# Nanobody changes against a DUF5318 domain-containing protein

The target is a DUF5318 domain-containing protein from Actinomycetota.

Target sequence: MSGDFSRSGNTSELASIDYLLAKKSLLREYKAGQIAKHELCDAHPDLIRAAKSIGMPSGELCEVCGSGDIVHVSYAFGPKLPSHGRCISGSDELARLRATVSQFTCYVVEVCPECHWNHLVRQF

Starting nanobody, numbered sequentially along the chain: QVQLVESGGGLVQAGGSLRLSCAASGSISNIIAMGWYRQAPGKQREVVATSADLGFINYADSVKGRFTISRDNDKNTVDLQMNNLKPEDTADYYCRAIVIRPTGSFGFYWGQGTQVTVSS

Computed backbone of the complex, before any changes:
Amino acid sequence: MSGDFSRSGNTSELASIDYLLAKKSLLREYKAGQIAKHELCDAHPDLIRAAKSIGMPSGELCEVCGSGDIVHVSYAFGPKLPSHGRCISGSDELARLRATVSQFTCYVVEVCPECHWNHLVRQF
Amino acid sequence: QVQLVESGGGLVQAGGSLRLSCAASGSISNIIAMGWYRQAPGKQREVVATSADLGFINYADSVKGRFTISRDNDKNTVDLQMNNLKPEDTADYYCRAIVIRPTGSFGFYWGQGTQVTVSS
Repeated sequence: MSGDFSRSGNTSELASIDYLLAKKSLLREYKAGQIAKHELCDAHPDLIRAAKSIGMPSGELCEVCGSGDIVHVSYAFGPKLPSHGRCISGSDELARLRATVSQFTCYVVEVCPECHWNHLVRQF
Repeated sequence: QVQLVESGGGLVQAGGSLRLSCAASGSISNIIAMGWYRQAPGKQREVVATSADLGFINYADSVKGRFTISRDNDKNTVDLQMNNLKPEDTADYYCRAIVIRPTGSFGFYWGQGTQVTVSS
């Protein structure tokens, strides 16, 4: 019975993707000298501005520069949302989005505002 | 490095049709969203149509019912079928993509643009 609407339903089993292993692999190559810093520290100016203005603290230091405080920036895509994604300014905005938009995909990006390292963390 | 290349622009009479195509190439793991923007002479760039993951599609009110966006994930392309064209549709049309690179980088890219001219 419940399986008939699994794609459209509010199931807790909606797929999410975690990028931790990809990040670990990339950082190992960087630390081994196989990838240059400028190839990793290429955050777009809009992403850097979002990170500085509404970035959510992660509690982690940047593994590339060693000194920057990593923040998370979230972008939501879906019906009636901006074409370039809605940049989420906090948990209150996410709650409002869930209440007013029937379905969306959220991409969480970690950013170092100092050296401009950036990498996907998860999507849901 | 990611590159977007538009094609299909040109001169067409009012009431006619054109199909724009945009191909994304380079180091791409996933394309989160692709879309079309336009800029008429003396005006600000505006969104025309976008296609995002999970099949989310948005259109500007001025093109609904006349334009159709479609994506081909195998070819990393986004097309814009433009029917019943009006002189007001005259503009430079730009492709935009939001991309996850194999390095996990989250990036925003623009194409060089293609000119569409609709004569009365």

All structures are computational predictions, and all outcomes are computed from their interfaces rather than measured.

## F106Y

Binder F106, in CDR3, rests against target Y75, Y107 and V109 and makes a backbone hydrogen bond to target N118. Against the incumbent, here the starting design, F106Y is predicted to bind far more weakly.

The mutant cannot be placed reliably on the target. The added hydroxyl may be hard to bury among these largely hydrophobic neighbors.

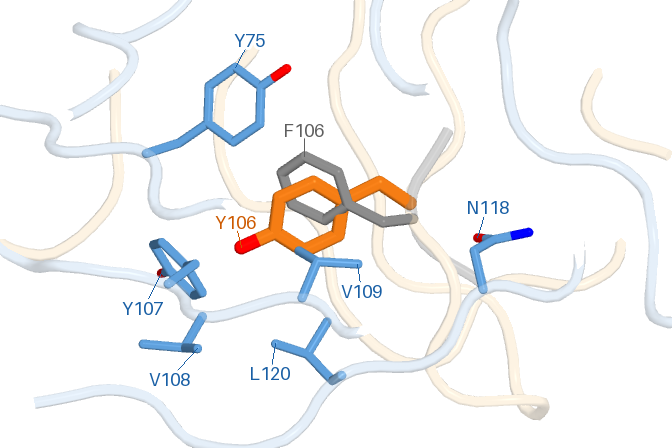
F106Y laid onto the incumbent's pose, with the old side chain gray, the new one orange, and target residues including Y75, Y107 and V109 blue. Dashes in these pictures mark polar contacts in a single prediction; some don't hold up in repeat predictions, and the text doesn't count them.

## F108A

Binder F108, also in CDR3, lies against target H44 and Y75. With F108A, the modelled nanobody binds more weakly than the incumbent.

Its pose is uncertain, but a methyl group presumably cannot cover the two target rings as phenylalanine does.

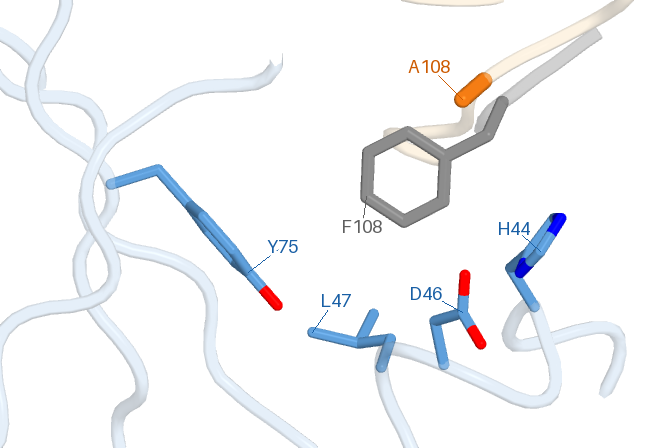
F108A beside target H44, D46, L47 and Y75.

## F56L

In CDR2, binder F56 contacts target F77, G78, P79, Q103 and F104. The F56L mutant is expected to bind less strongly than the incumbent.

Leucine reaches only target P79, and binder A33 loses contact with target F77. The broad aromatic ring seems better able to span this patch.

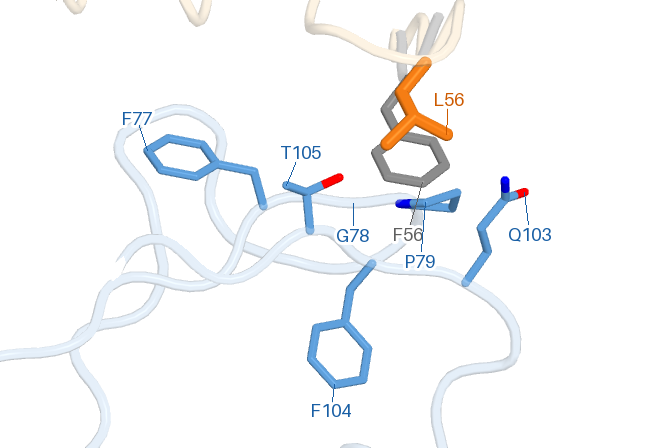
F56L with target F77, G78, P79, Q103 and F104.

## T50L

Binder T50, in CDR2, sits against S83 in a target loop. The computed effect of T50L on binding is unfavorable.

No dependable pose emerges. Leucine is larger and lacks a hydroxyl, so it may be a poor neighbor for the small, polar serine.

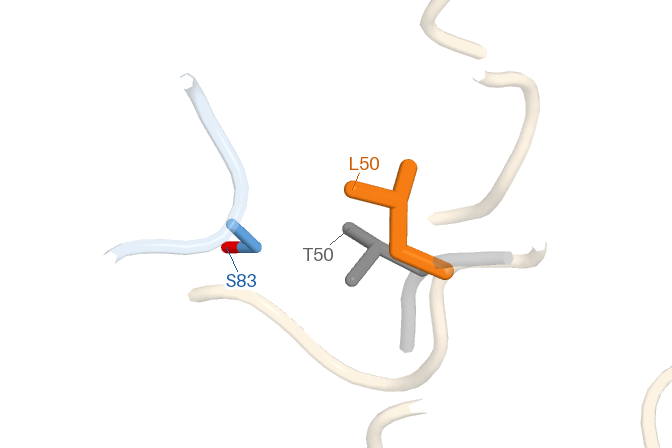
T50L next to target S83.

## I32L

Binder I32, in CDR1, leans on target F77 and Y107. Relative to the incumbent, I32L gives weaker predicted binding.

The new contacts are uncertain. Both side chains are hydrophobic and similar in size, which suggests that the position of the branch matters.

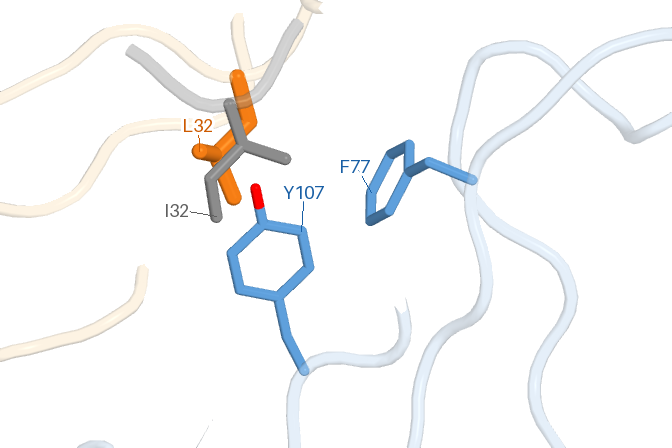
I32L beside target F77 and Y107.

## D53L

Binder D53, in CDR2, hydrogen-bonds to target Y107. The nanobody carrying D53L is computed to bind more weakly than the incumbent.

Its placement is unresolved. Leucine both removes the hydrogen-bonding group and adds nonpolar bulk, and this mutant alone cannot separate those effects.

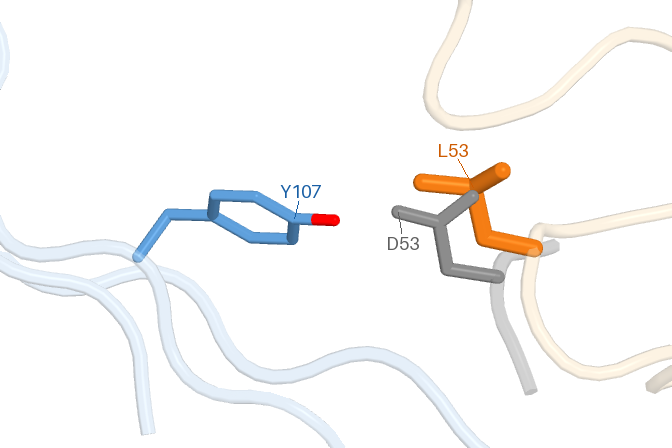
D53L next to target Y107.

## L54F

Binder L54, in CDR2, only grazes target Q103 and T105. The L54F mutant is expected to bind about as strongly as the incumbent and is not kept.

The ring settles against target T105, while binder A33 loses contact with target F77. The gain and loss may offset each other.

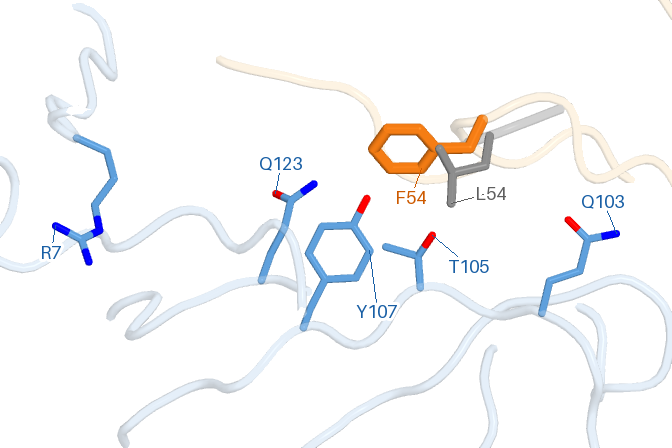
L54F among target R7, Q103, T105, Y107 and Q123.

## A33Y

Binder A33, in CDR1, touches target F77. For A33Y, the predicted effect on binding is unfavorable.

Tyrosine contacts target F77, S83 and H84, and binder T103 gains contact with target L40. These added contacts do not explain the decline, though the large ring may crowd the site.

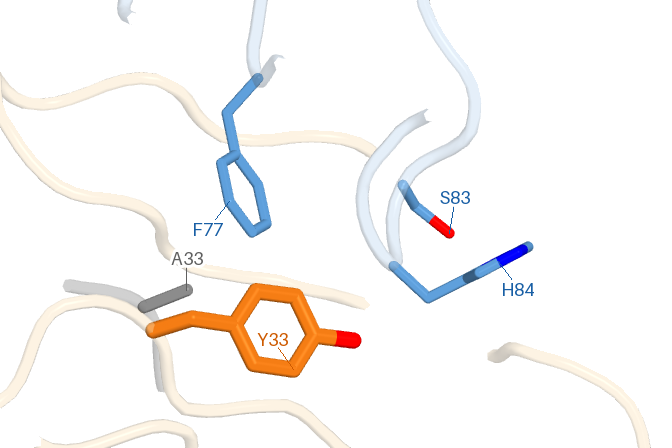
A33Y with target F77, S83 and H84.

## D53G

D53G removes the CDR2 side chain that hydrogen-bonds to target Y107. Predicted binding is roughly equivalent to that of the incumbent, which stays.

Glycine makes no stable target contact. The hydrogen bond therefore looks dispensable, and the D53L penalty more likely reflects leucine's bulk or hydrophobicity.

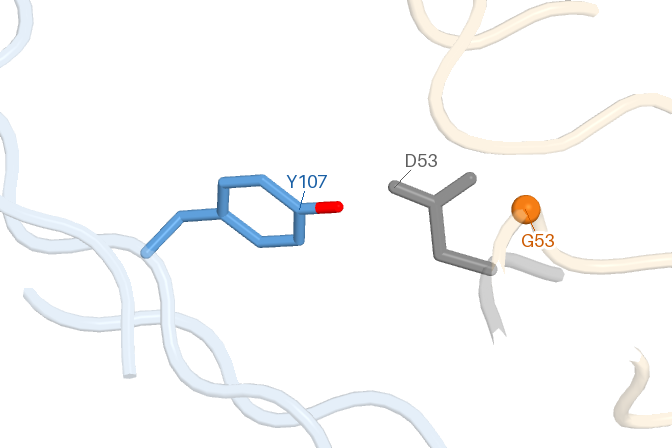
D53G near target Y107.

## A33S

A33S adds a hydroxyl to the CDR1 alanine touching target F77. This nanobody is modelled to bind about as strongly as the incumbent and is not carried forward.

Serine just brushes target F77 and S83. Together with A33Y, this suggests that staying small matters more here than making contact.

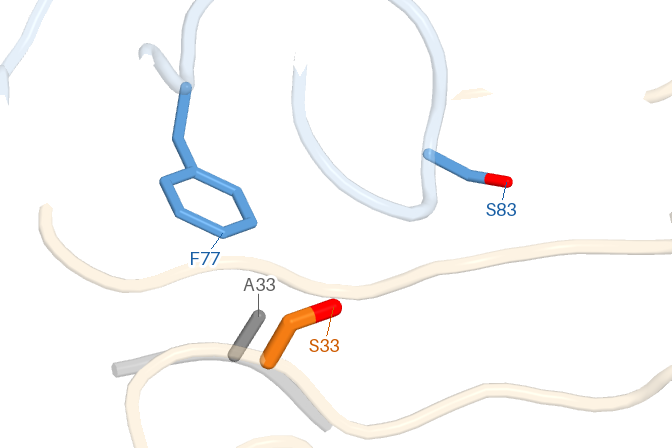
A33S beside target F77 and S83.

## F108N

F108N puts an amide in place of the CDR3 ring that meets target H44 and Y75. The mutant is expected to bind less strongly than the incumbent.

It has no reliable pose. Neither alanine nor asparagine substitutes for phenylalanine, which points to a need for a large nonpolar surface.

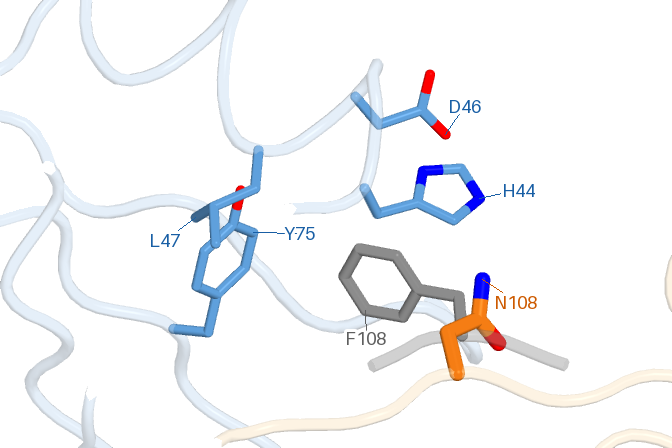
F108N with target H44, D46, L47 and Y75.

## A52N

Binder A52, in CDR2, rests on target F77. The computed effect of A52N on binding is favorable, and this mutant becomes the incumbent.

Asparagine itself only skims target F77 and S83. However, binder T50 gains backbone and side-chain hydrogen bonds to target S83, and binder N58 bonds to that serine's backbone. Binder A33, D53 and F56 lose their respective contacts with target F77, Y107 and Q103. The benefit appears indirect, with CDR2 settling into a better polar fit around the serine.

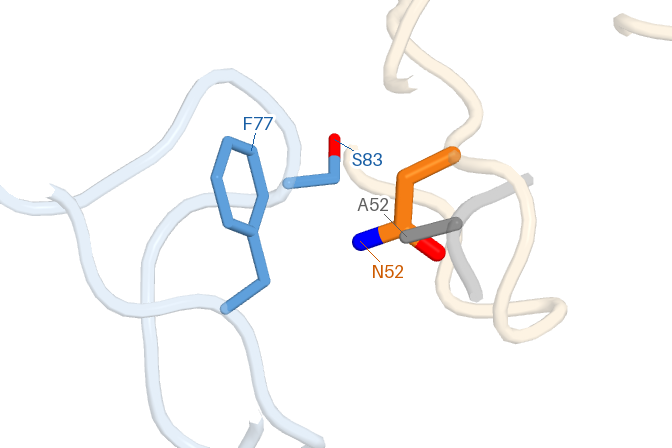
A52N beside target F77 and S83.

## N58D

In the A52N incumbent, binder N58 of CDR2 lies against target S83 and hydrogen-bonds to its backbone and side chain. Against this incumbent, N58D gives stronger predicted binding and is carried forward.

Aspartate preserves that hydrogen bonding, and binder F106 gains contact with target L120. A charged carboxylate may accept hydrogen bonds from the serine more effectively than a neutral amide does.

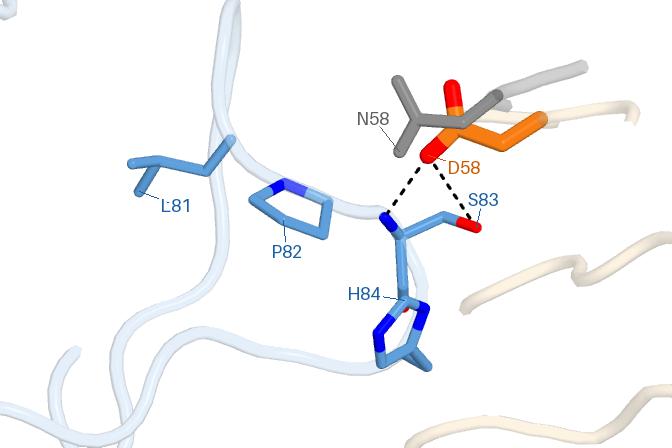
N58D with target L81, P82, S83 and H84.

## F106M

Binder F106 in CDR3 now contacts target Y75, Y107, V109 and L120. With F106M, the modelled nanobody binds far more weakly than the incumbent.

Methionine retains only target Y107 and V109. In CDR2, binder T50 loses its backbone hydrogen bond to target S83 and its contact with target H84. Binder N52 also loses the bond it makes to the target S83 backbone in the incumbent. Since tyrosine fares poorly too, the site seems to need both a ring's shape and a nonpolar tip.

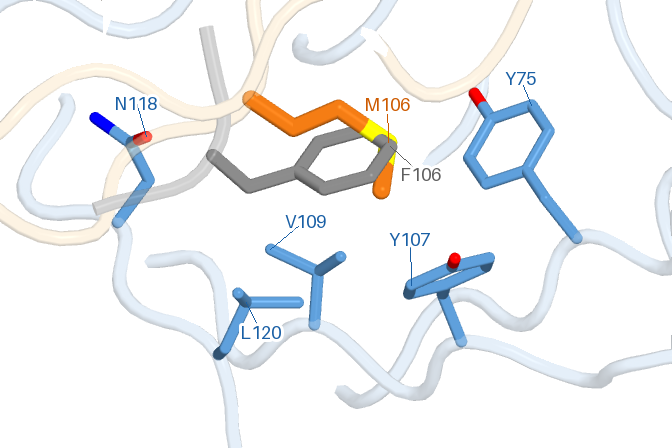
F106M among target Y75, Y107, V109, N118 and L120.

## S105Q

Binder S105, in CDR3, has only marginal contact with target N118 and H119. The S105Q mutant is expected to bind more strongly than the incumbent and replaces it.

Glutamine lies against target L26 and hydrogen-bonds to the backbone of target L40, while binder F108 gains contact with target D46. The extra length probably lets it engage helical residues beyond serine's reach.

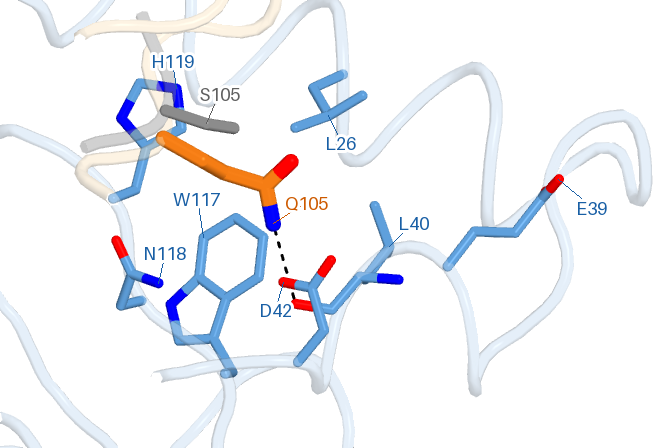
S105Q with target L26, L40, N118 and H119.

## The design with A52N, N58D and S105Q

The best design overall carries these three changes. It has a confidently modelled interface and is predicted to bind far better than the starting nanobody.

Final sequence: QVQLVESGGGLVQAGGSLRLSCAASGSISNIIAMGWYRQAPGKQREVVATSNDLGFIDYADSVKGRFTISRDNDKNTVDLQMNNLKPEDTADYYCRAIVIRPTGQFGFYWGQGTQVTVSS

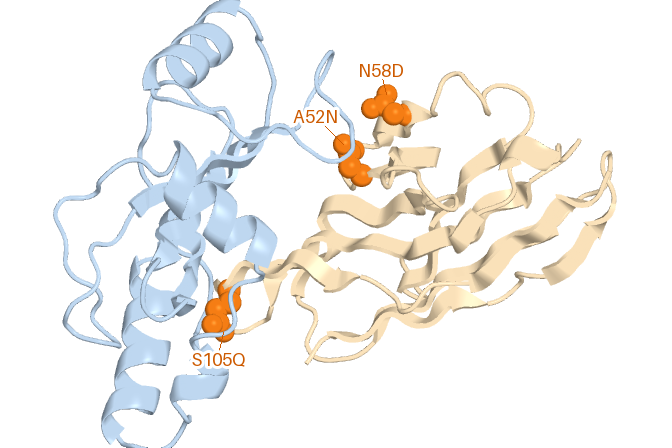
The whole final complex, with the target pale blue, the binder pale orange, and the side chains from A52N, N58D and S105Q as orange spheres.

## What the predictions favor

The predictions favor an aromatic CDR3 anchor. Binder F106 covers target Y75, Y107, V109 and L120, and is the most sensitive position tested. Binder F108 supplies another ring near target H44. Outside CDR3, binder F56 beside target P79 and binder I32 against target F77 and Y107 are both preferred to leucine.

Around target S83, the models favor compact hydrogen-bonding side chains: binder T50, N52 and D58. At binder position 105, they favor glutamine, long enough to reach target L26 and the L40 backbone. The final model also retains a salt bridge from binder R101 to target D42, and backbone hydrogen bonds from binder T103 and G104 to target H119 and L120, although no mutant tests these.

The predictions argue against tyrosine or methionine at binder position 106, small replacements at 108, tyrosine at 33, and leucine at 50 or 53. A33S, D53G and L54F are each tolerated in the starting design but bring no clear computed gain.